Editing an antibody Fv against a Haladaptatus DUF7344 protein

The target is a DUF7344 domain-containing protein from Haladaptatus, possibly just one domain of it. The site runs from helix residues S15 and H16 through the H18–A25 loop to helix residues D28, R31 and E32. It also takes in A41–N43 and a strand-and-loop patch of N74, D76, R77, T79 and M81.

Target sequence: MFEILAEPRRRFVLSHLHERSKPIAIADLIREISADQHELAKNEVPEGMLKQETITFHHCHLPKLEGANLVTINADRNTVMATETLQSIEQFLAIAAEIEQ

Starting Fv: VH: EVQLQESGPSLVKPSQTLSLTCSVTGDSISNLYLSWIRKFPGNKLEYMGYIDYSGKTDYHPSLKSRISITRDTSKNQYYLQLNSVTTEDTATYYCASDLDLVWGAGTTVTVSS VL: DIVLTQSPATLSVTPGDSVSLSCRASQSVSSSLHWYQQKSHESPRLLIKYADTRLSGIPSRFSGSGSGTDFTLSINSVETEDFGMYFCQQDRRKHDTFGGGTKLEIK

Computed backbone of the complex, before any changes:
């Protein structure tokens, strides 16, 4: 669990999926997170950066999150959704952020 | 290629239960997320609730005491039940899937004595 | 729930005019704001997802912009087929909500 949350990209995924009412397309999520992580407008994310982030998300970040039961992936629809386990972890992330201030 | 079609009664009496069916073709519903949305006279849209890939539901708080969304994977159908209806439940009811890209044609239900 | 306020409620225009429709959220929805068109006797049709991403098959005269709380749908040179209702919808936070709509009608 702590290894999972050590990576900022995985924390951004959890924050973006927390309290969403429905699945999100994985491509849309990666673009959102790439823009946030690099403080860019969504249409300003370079295609090379997006390609590299896509590779890293599919090979590393999403498998780790799914293995920890934090997200559910629908491979046929290429979508991702938060699990109920995510709700508990997001609360801890919010509390941890307040303490670190 | 997913297609949705709502069906059910067009007239329901107050205090009765409204029951609608959403029939799905083009994919198995075990792979789908589905929402029920209604449009009131006057063009106001309300998101009623959803059922996810695992069959887990989430309902709008204003409806939670009266609503049930279920499915039957063997028939490839979703169901909406709304108990204790009033004239305020008169609306066109839609089912929607594929991240709200695909909508059924809608079915109009009038609640009247 | 997040309240989406659309303005104006009605927009009367002549074909060929360019228009902007506003959607304001009561709290930030980041870019999780989507635009639908609904013509008479039809189901809603998704035009723009995530504030600015036009769906396949949607004419280039439609564009979206905004982030956070203030969003705009623009129609450059309105065509007769564009008249109808336009709704914004957010799905960033439970529960999904829709704006009250803007009616685009012929002048």
């Amino acid at each position: 669990m702590f290894e999972i949350l050590a990576e900022p990209r995985r924390r951004f995924v959890l924050s973006h999926l927390h309290e969403r009412s429905k699945p999100i397309a994985i491509a849309d999520l990666i673009r959102e997170i790439s823009a946030d992580q690099h403080e860019l407008a969504k249409n300003e994310v370079p295609e090379g950066m997006l390609k590299q982030e896509t590779i890293t998300f599919h090979h590393c970040h999403l498998p780790k999150l799914e293995g920890a039961n934090l997200v559910t992936i629908n491979a046929d629809r290429n979508t991702v959704m938060a699990t109920e386990t995510l709700q508990s972890i997001e609360q801890f992330l919010a509390i941890a952020a307040e303490i670190e201030q | 290629e997913v297609q949705l079609q709502e069906s059910g009664p067009s007239l329901v009496k107050p205090s009765q239960t409204l029951s609608l069916t959403c029939s799905v073709t083009g994919d198995s519903i075990s792979n789908l997320y589905l929402s029920w949305i209604r449009k009131f006279p006057g063009n106001k849209l309300e998101y009623m609730g959803y059922i996810d890939y695992s069959g887990k539901t989430d309902y709008h708080p204003s409806l939670k005491s009266r609503i049930s969304i279920t499915r039957d994977t063997s028939k490839n159908q979703y169901y909406l039940q709304l108990n204790s209806v009033t004239t305020e439940d008169t609306a066109t009811y839609y089912c929607a899937s594929d991240l709200d890209l695909v909508w059924g044609a809608g079915t109009t239900v009038t609640v009247s004595s | 729930d997040i309240v989406l306020t659309q303005s104006p409620a009605t927009l009367s225009v002549t074909p060929g005019d360019s228009v902007s429709l506003s959607c304001r959220a009561s709290q930030s929805v980041s870019s999780s704001l989507h635009w639908y068109q609904q013509k008479s006797h039809e189901s809603p049709r998704l035009l723009i997802k995530y504030a600015d991403t036009r769906l396949s098959g949607i004419p280039s005269r439609f564009s979206g912009s905004g982030s956070g709380t203030d969003f705009t749908l623009s129609i450059n040179s309105v065509e007769t087929e564009d008249f109808g209702m336009y709704f914004c919808q957010q799905d960033r936070r439970k529960h999904d909500t829709f704006g009250g709509g803007t009616k685009l009608e012929i002048k």

HC and LC mark the binder's heavy and light chains, each numbered sequentially, and residues without a prefix belong to the target. Every structure and binding effect here is computed, with nothing measured.

Round 1. HC L99V shortens a CDR-H3 leucine that rests on P23 and A25. Given this edit, the model would expect unaltered binding, so the starting design stays the running best. Valine keeps P23 and trades A25 for R77, while the HC D100 salt bridge to K22 and the HC N31 hydrogen bond to D76 drop out. Either aliphatic side chain seems adequate here.

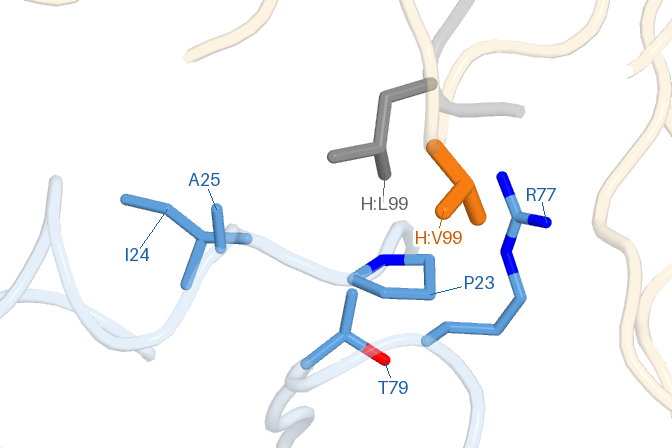
HC L99V beside P23, A25 and R77, with the old side chain gray, the new one orange and target residues blue. Each close-up shows one of several predicted models, with close polar atoms joined by dashes; the text counts only contacts that most of the models share.

Round 2. LC R92S replaces a CDR-L3 arginine that hydrogen-bonds to the backbone of S15 and H18. The result is predicted to be on par with the running best. Serine only grazes E19 and R20, and LC S32 loses its bond to R20, so these polar links apparently add little.

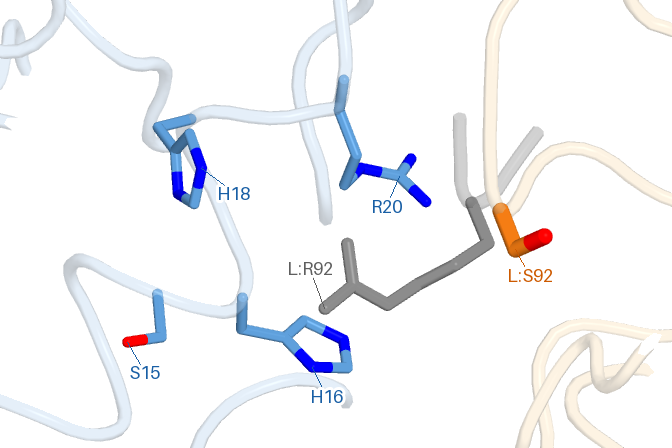
LC R92S with S15, H16, H18 and R20.

Round 3. LC Y50F removes the hydroxyl from a CDR-L2 tyrosine that hydrogen-bonds to R20, lies against I24 and D28, and makes a backbone hydrogen bond with K42. With this edit, the binder is predicted to rank above the running best, and it is carried forward. Phenylalanine gives up the R20 bond, keeps the rest and adds packing on E32. Possibly the hydroxyl costs more to strip of water than its bond repays.

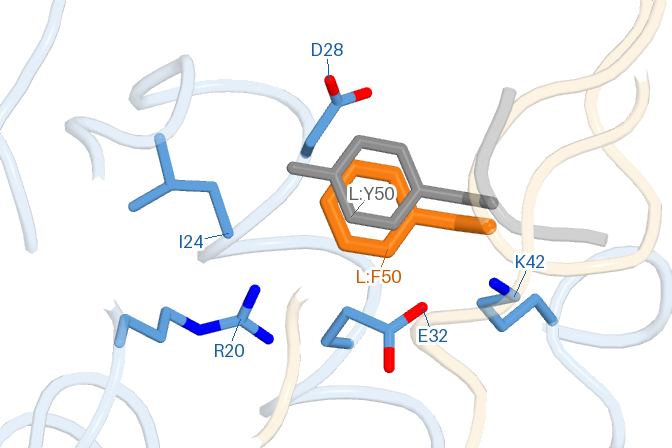
LC Y50F among R20, I24, D28, E32 and K42.

Round 4. LC D91S takes away a CDR-L3 salt bridge to R20. The modelled grip on the target is about the same, and the aspartate stays. The new residue makes a backbone hydrogen bond with R20, which may compensate.

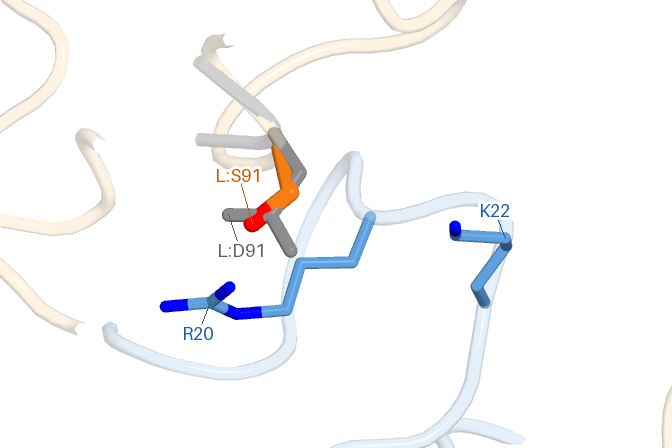
LC D91S with R20 and K22.

Round 5. LC S30G trims a CDR-L1 serine that just brushes E32. The computed consequence for complex formation is nil. Glycine makes no lasting contact, but there is little to lose at this edge.

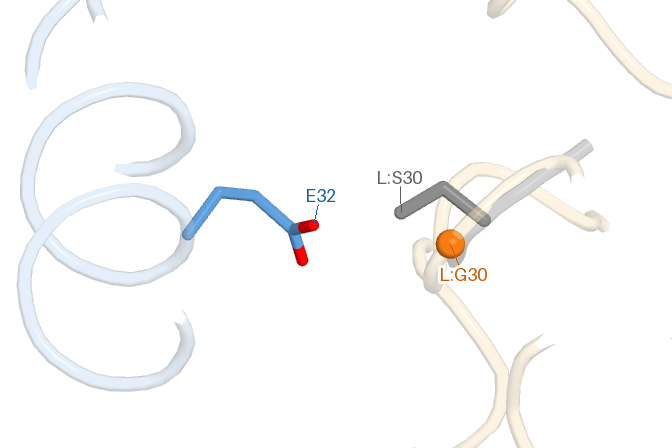
LC S30G near E32.

Round 6. HC Y33D swaps a CDR-H1 ring lying on K22 and P23 for a small acid. The swap doesn't move predicted binding and is not kept. Aspartate hardly reaches P23, while LC D91 gains a backbone hydrogen bond with R20. The contacts don't clearly explain why the ring is so expendable.

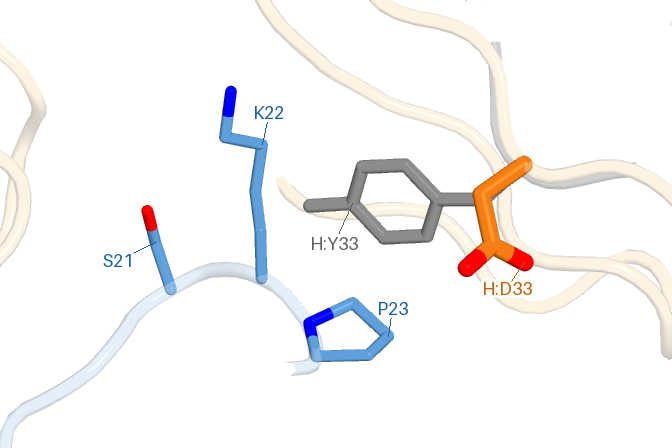
HC Y33D with S21, K22 and P23.

Round 7. HC L99Y enlarges the leucine, which now only skims P23, A25 and T79. Given this edit, the model would expect diminished binding, so leucine stays. Tyrosine does settle against P23 and T79, but added contact is not necessarily a better fit. Since valine is tolerated, this spot probably dislikes the bulk or the hydroxyl.

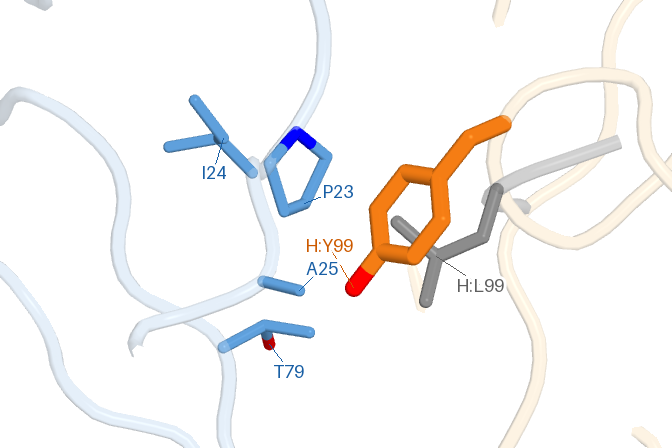
HC L99Y with P23, I24, A25 and T79.

Round 8. HC Y33W/L99V and LC S32D/T53V come together. Beforehand, HC Y33 covers K22 and P23, HC L99 skims P23, A25 and T79, LC S32 hydrogen-bonds to R20, and LC T53 has no stable contact. The combination is predicted to be a better binder and becomes the running best. HC W33 extends to M81, HC V99 sits on P23, LC D32 pairs with R20 and hydrogen-bonds to H16, and LC V53 leans on K42. Elsewhere, packing on R77 grows, while salt bridges from HC K56 to E84 and HC D100 to K22 disappear. Broader nonpolar cover and the new charge pair plausibly help, but no single edit can take the credit.

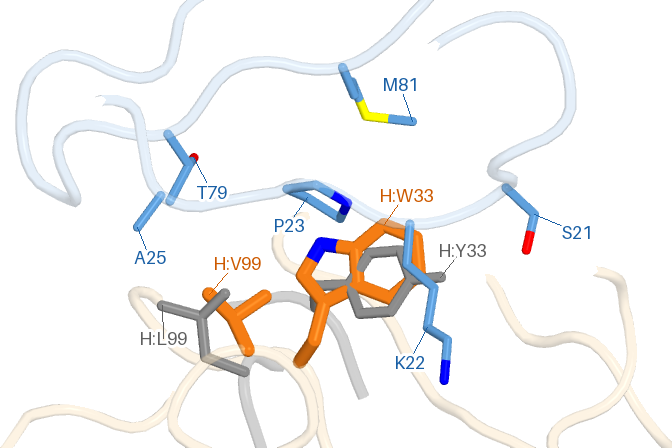
HC Y33W/L99V with S21, K22, P23, A25, T79 and M81.

Round 9. HC T57A changes a CDR-H2 residue with no regular target contact. The binder is expected to rank alongside the running best, and threonine stays. Alanine is also out of reach, and small shifts elsewhere, including an HC Y53 hydrogen bond to T79, seem to cancel or matter little.

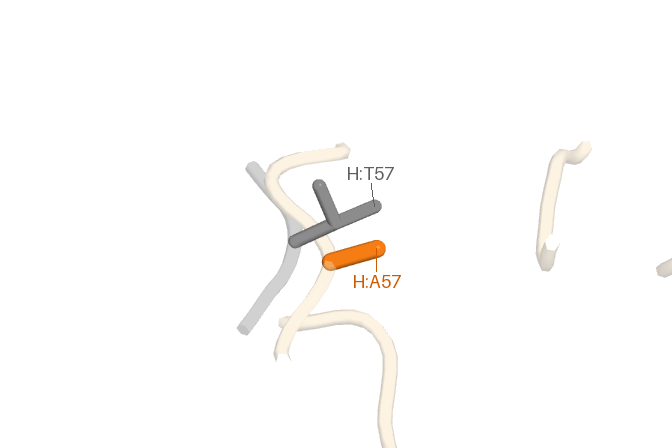
HC T57A, with no target residue close enough to draw.

Round 10. LC S30H revisits the edge serine, now grazing H16. The predicted grip is about the same, so the edit is dropped. Histidine finds no steady partner, which, together with the glycine result, suggests this position contributes little.

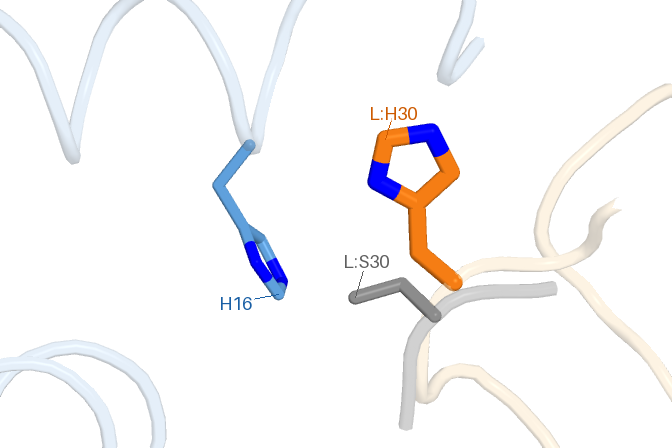
LC S30H near H16.

Round 11. HC Y53T removes a CDR-H2 ring that rests on P23, N74 and R77. For complex formation, the model sees no difference, and tyrosine stays. Threonine loses touch with the target, but HC L32 picks up packing on R77, perhaps offsetting the loss.

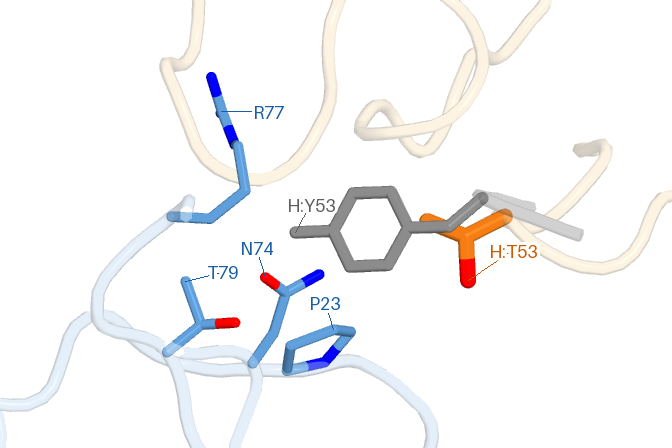
HC Y53T with P23, N74, R77 and T79.

Round 12. HC V99L restores leucine where valine sits on P23. This leaves predicted binding where it is, and valine is retained. Leucine sits on P23 too. As in round 1 the two look interchangeable, so the round 8 gain probably comes from the other edits.

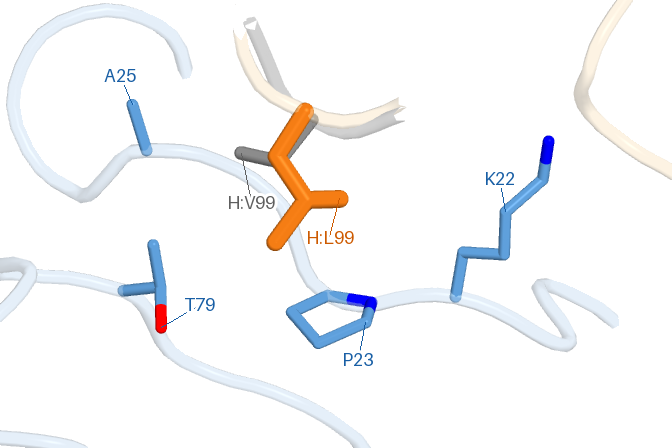
HC V99L with K22, P23, A25 and T79.

Round 13. HC K56N neutralizes a CDR-H2 lysine that no longer holds any steady target contact. Given this edit, the model would expect improved binding, and it joins the running best. Asparagine makes no contact either. Elsewhere HC S30 meets D76, HC Y53 hydrogen-bonds to T79 and HC V99 reaches A25, while HC D27 and HC N31 let go of R77. The effect looks indirect, perhaps a reseating of the HC loops or less repulsion from nearby basic target residues.

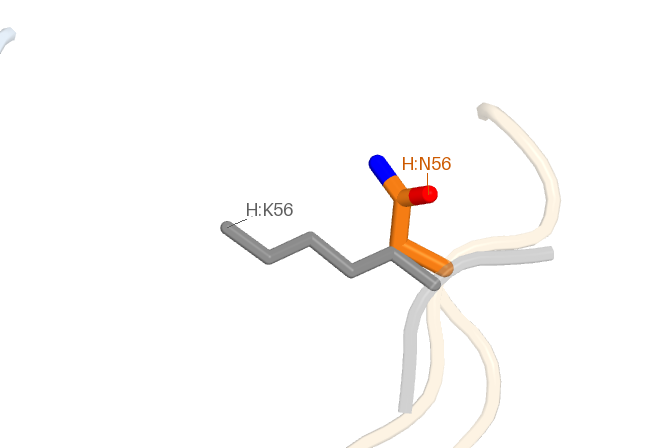
HC K56N, with no target residue close enough to draw.

Round 14. The edits are HC Y53Q and LC D52F/V53Q/R92K. HC Y53 contacts P23, N74, R77 and T79, LC D52 forms a salt bridge with K42, LC V53 lies on R31 and K42, and LC R92 touches R20 and bonds to the H16 and H18 backbone. The set is predicted to be a poorer binder than the running best and is discarded. HC Q53 only brushes N74, LC F52 packs on R31, E32 and K42 with no charge to pair, LC Q53 hydrogen-bonds to D28 and E32, and LC K92 keeps backbone bonds. Losing the K42 salt bridge and the LC F50 backbone bond to K42 may hurt, though the edits can't be separated.

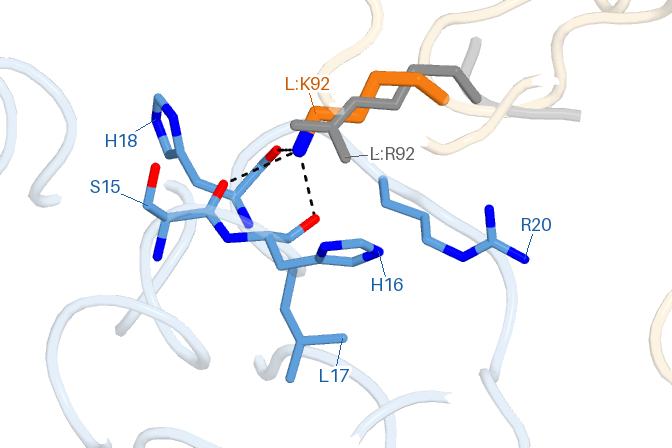
LC R92K with S15, H16, L17, H18 and R20.

Round 15. HC D98Y comes with LC S31N/R92A/R93G. In CDR-H3, HC D98 forms a salt bridge with K22. LC S31 hydrogen-bonds to E32, LC R92 holds the H16 and H18 backbone, and LC R93 pairs with E19. With these edits, the binder is predicted to rank far below the running best, which stands. HC Y98 lies on K22 and P23, and LC N31 keeps the E32 bond, but LC A92 and LC G93 scarcely touch the loop. The LC D91 bridge to R20 goes too. The likely cause is losing charge pairs to E19, R20 and K22 all at once.

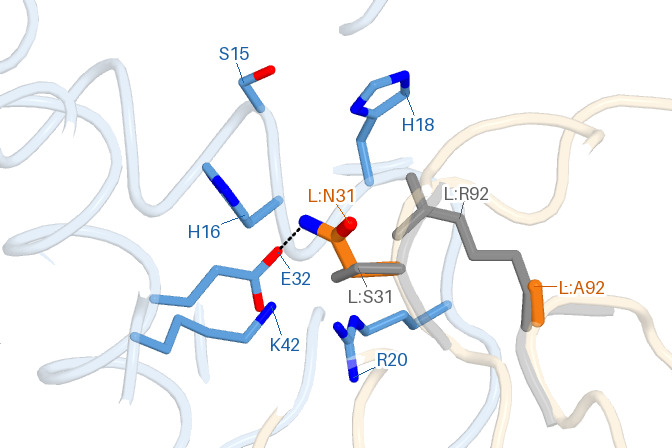
LC S31N/R92A with S15, H16, H18, R20, E32 and K42.

Round 16. HC D98E lengthens the acid paired with K22 by one methylene. The modelled grip is worse, so aspartate stays. Glutamate keeps the salt bridge, but HC S30 leaves D76 and HC Y53 leaves R77, while HC D27 and HC N31 return to R77. Charge alone seems insufficient, and the extra length may shift how the HC sits.

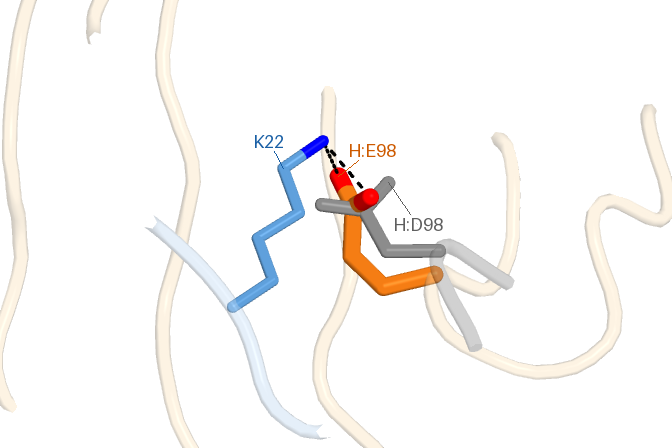
HC D98E with K22.

Round 17. HC L32P replaces a CDR-H1 leucine resting on R77. The predicted consequence for complex formation is no difference, and the edit is not kept. Proline has no lasting contact and HC Y53 slips off N74 and T79, but HC N31 gains a backbone hydrogen bond with R77. This patch seems to accept several arrangements.

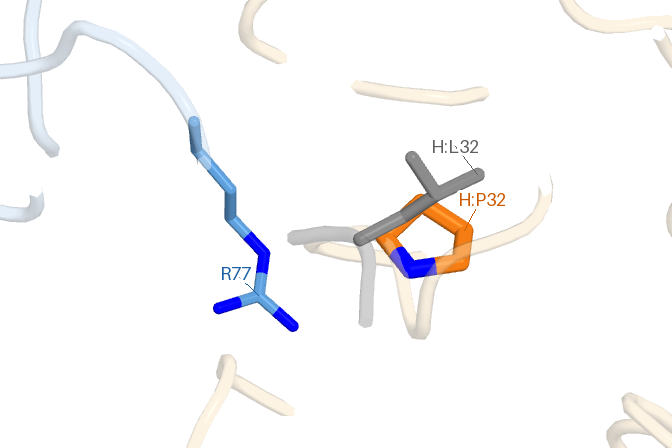
HC L32P with R77.

Round 18. LC D52E lengthens the CDR-L2 acid that pairs with K42. It doesn't shift predicted binding, so aspartate stays. Glutamate still lies against K42 without the salt bridge, and both it and LC R54 gain backbone hydrogen bonds with N43, which may make up the difference.

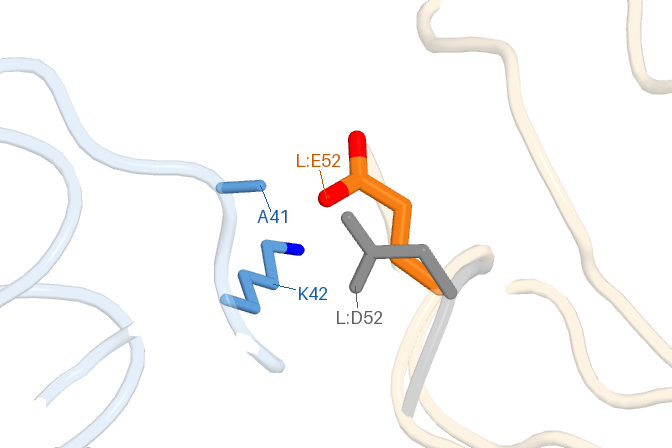
LC D52E with A41 and K42.

The best design overall is the one from round 13, carrying HC Y33W/K56N/L99V and LC S32D/Y50F/T53V. It is predicted to bind far better than the start, and its modelled interface is confident.

Final Fv: VH: EVQLQESGPSLVKPSQTLSLTCSVTGDSISNLWLSWIRKFPGNKLEYMGYIDYSGNTDYHPSLKSRISITRDTSKNQYYLQLNSVTTEDTATYYCASDVDLVWGAGTTVTVSS VL: DIVLTQSPATLSVTPGDSVSLSCRASQSVSSDLHWYQQKSHESPRLLIKFADVRLSGIPSRFSGSGSGTDFTLSINSVETEDFGMYFCQQDRRKHDTFGGGTKLEIK

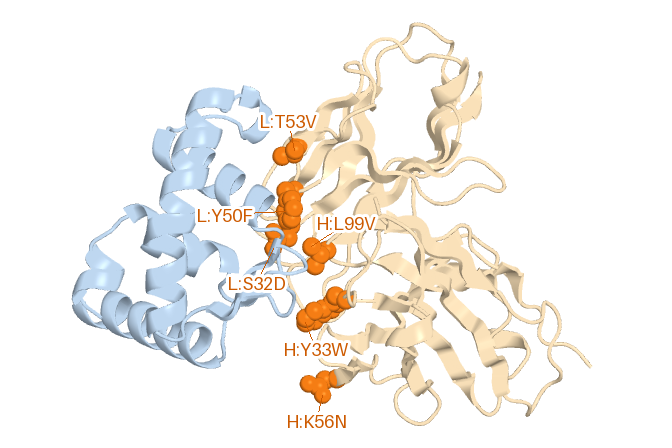
The final complex, with the target pale blue, the binder pale orange and side chains that differ from the start as orange spheres.

So what does this target want? The predictions favor charge matching along the E19–K22 loop: aspartate at HC 98 facing K22, acids at LC 32 and LC 91 facing R20, and arginine at LC 93 facing E19. Of these, HC 98 has the clearest evidence, since even glutamate does worse.

Around those pairs they favor nonpolar cover: phenylalanine over tyrosine at LC 50 against I24 and D28, and valine or leucine at HC 99 on P23. Tryptophan at HC 33 and valine at LC 53 fit the pattern but are supported only as part of a group. Just off the interface, asparagine is preferred to lysine at HC 56.

The predictions argue against tyrosine at HC 99 and against stripping several polar anchors together, even though LC 91 and LC 92 each tolerate serine alone. The substitutions tried singly at LC 30, HC 32, HC 53 and HC 57 offer little predicted gain or loss.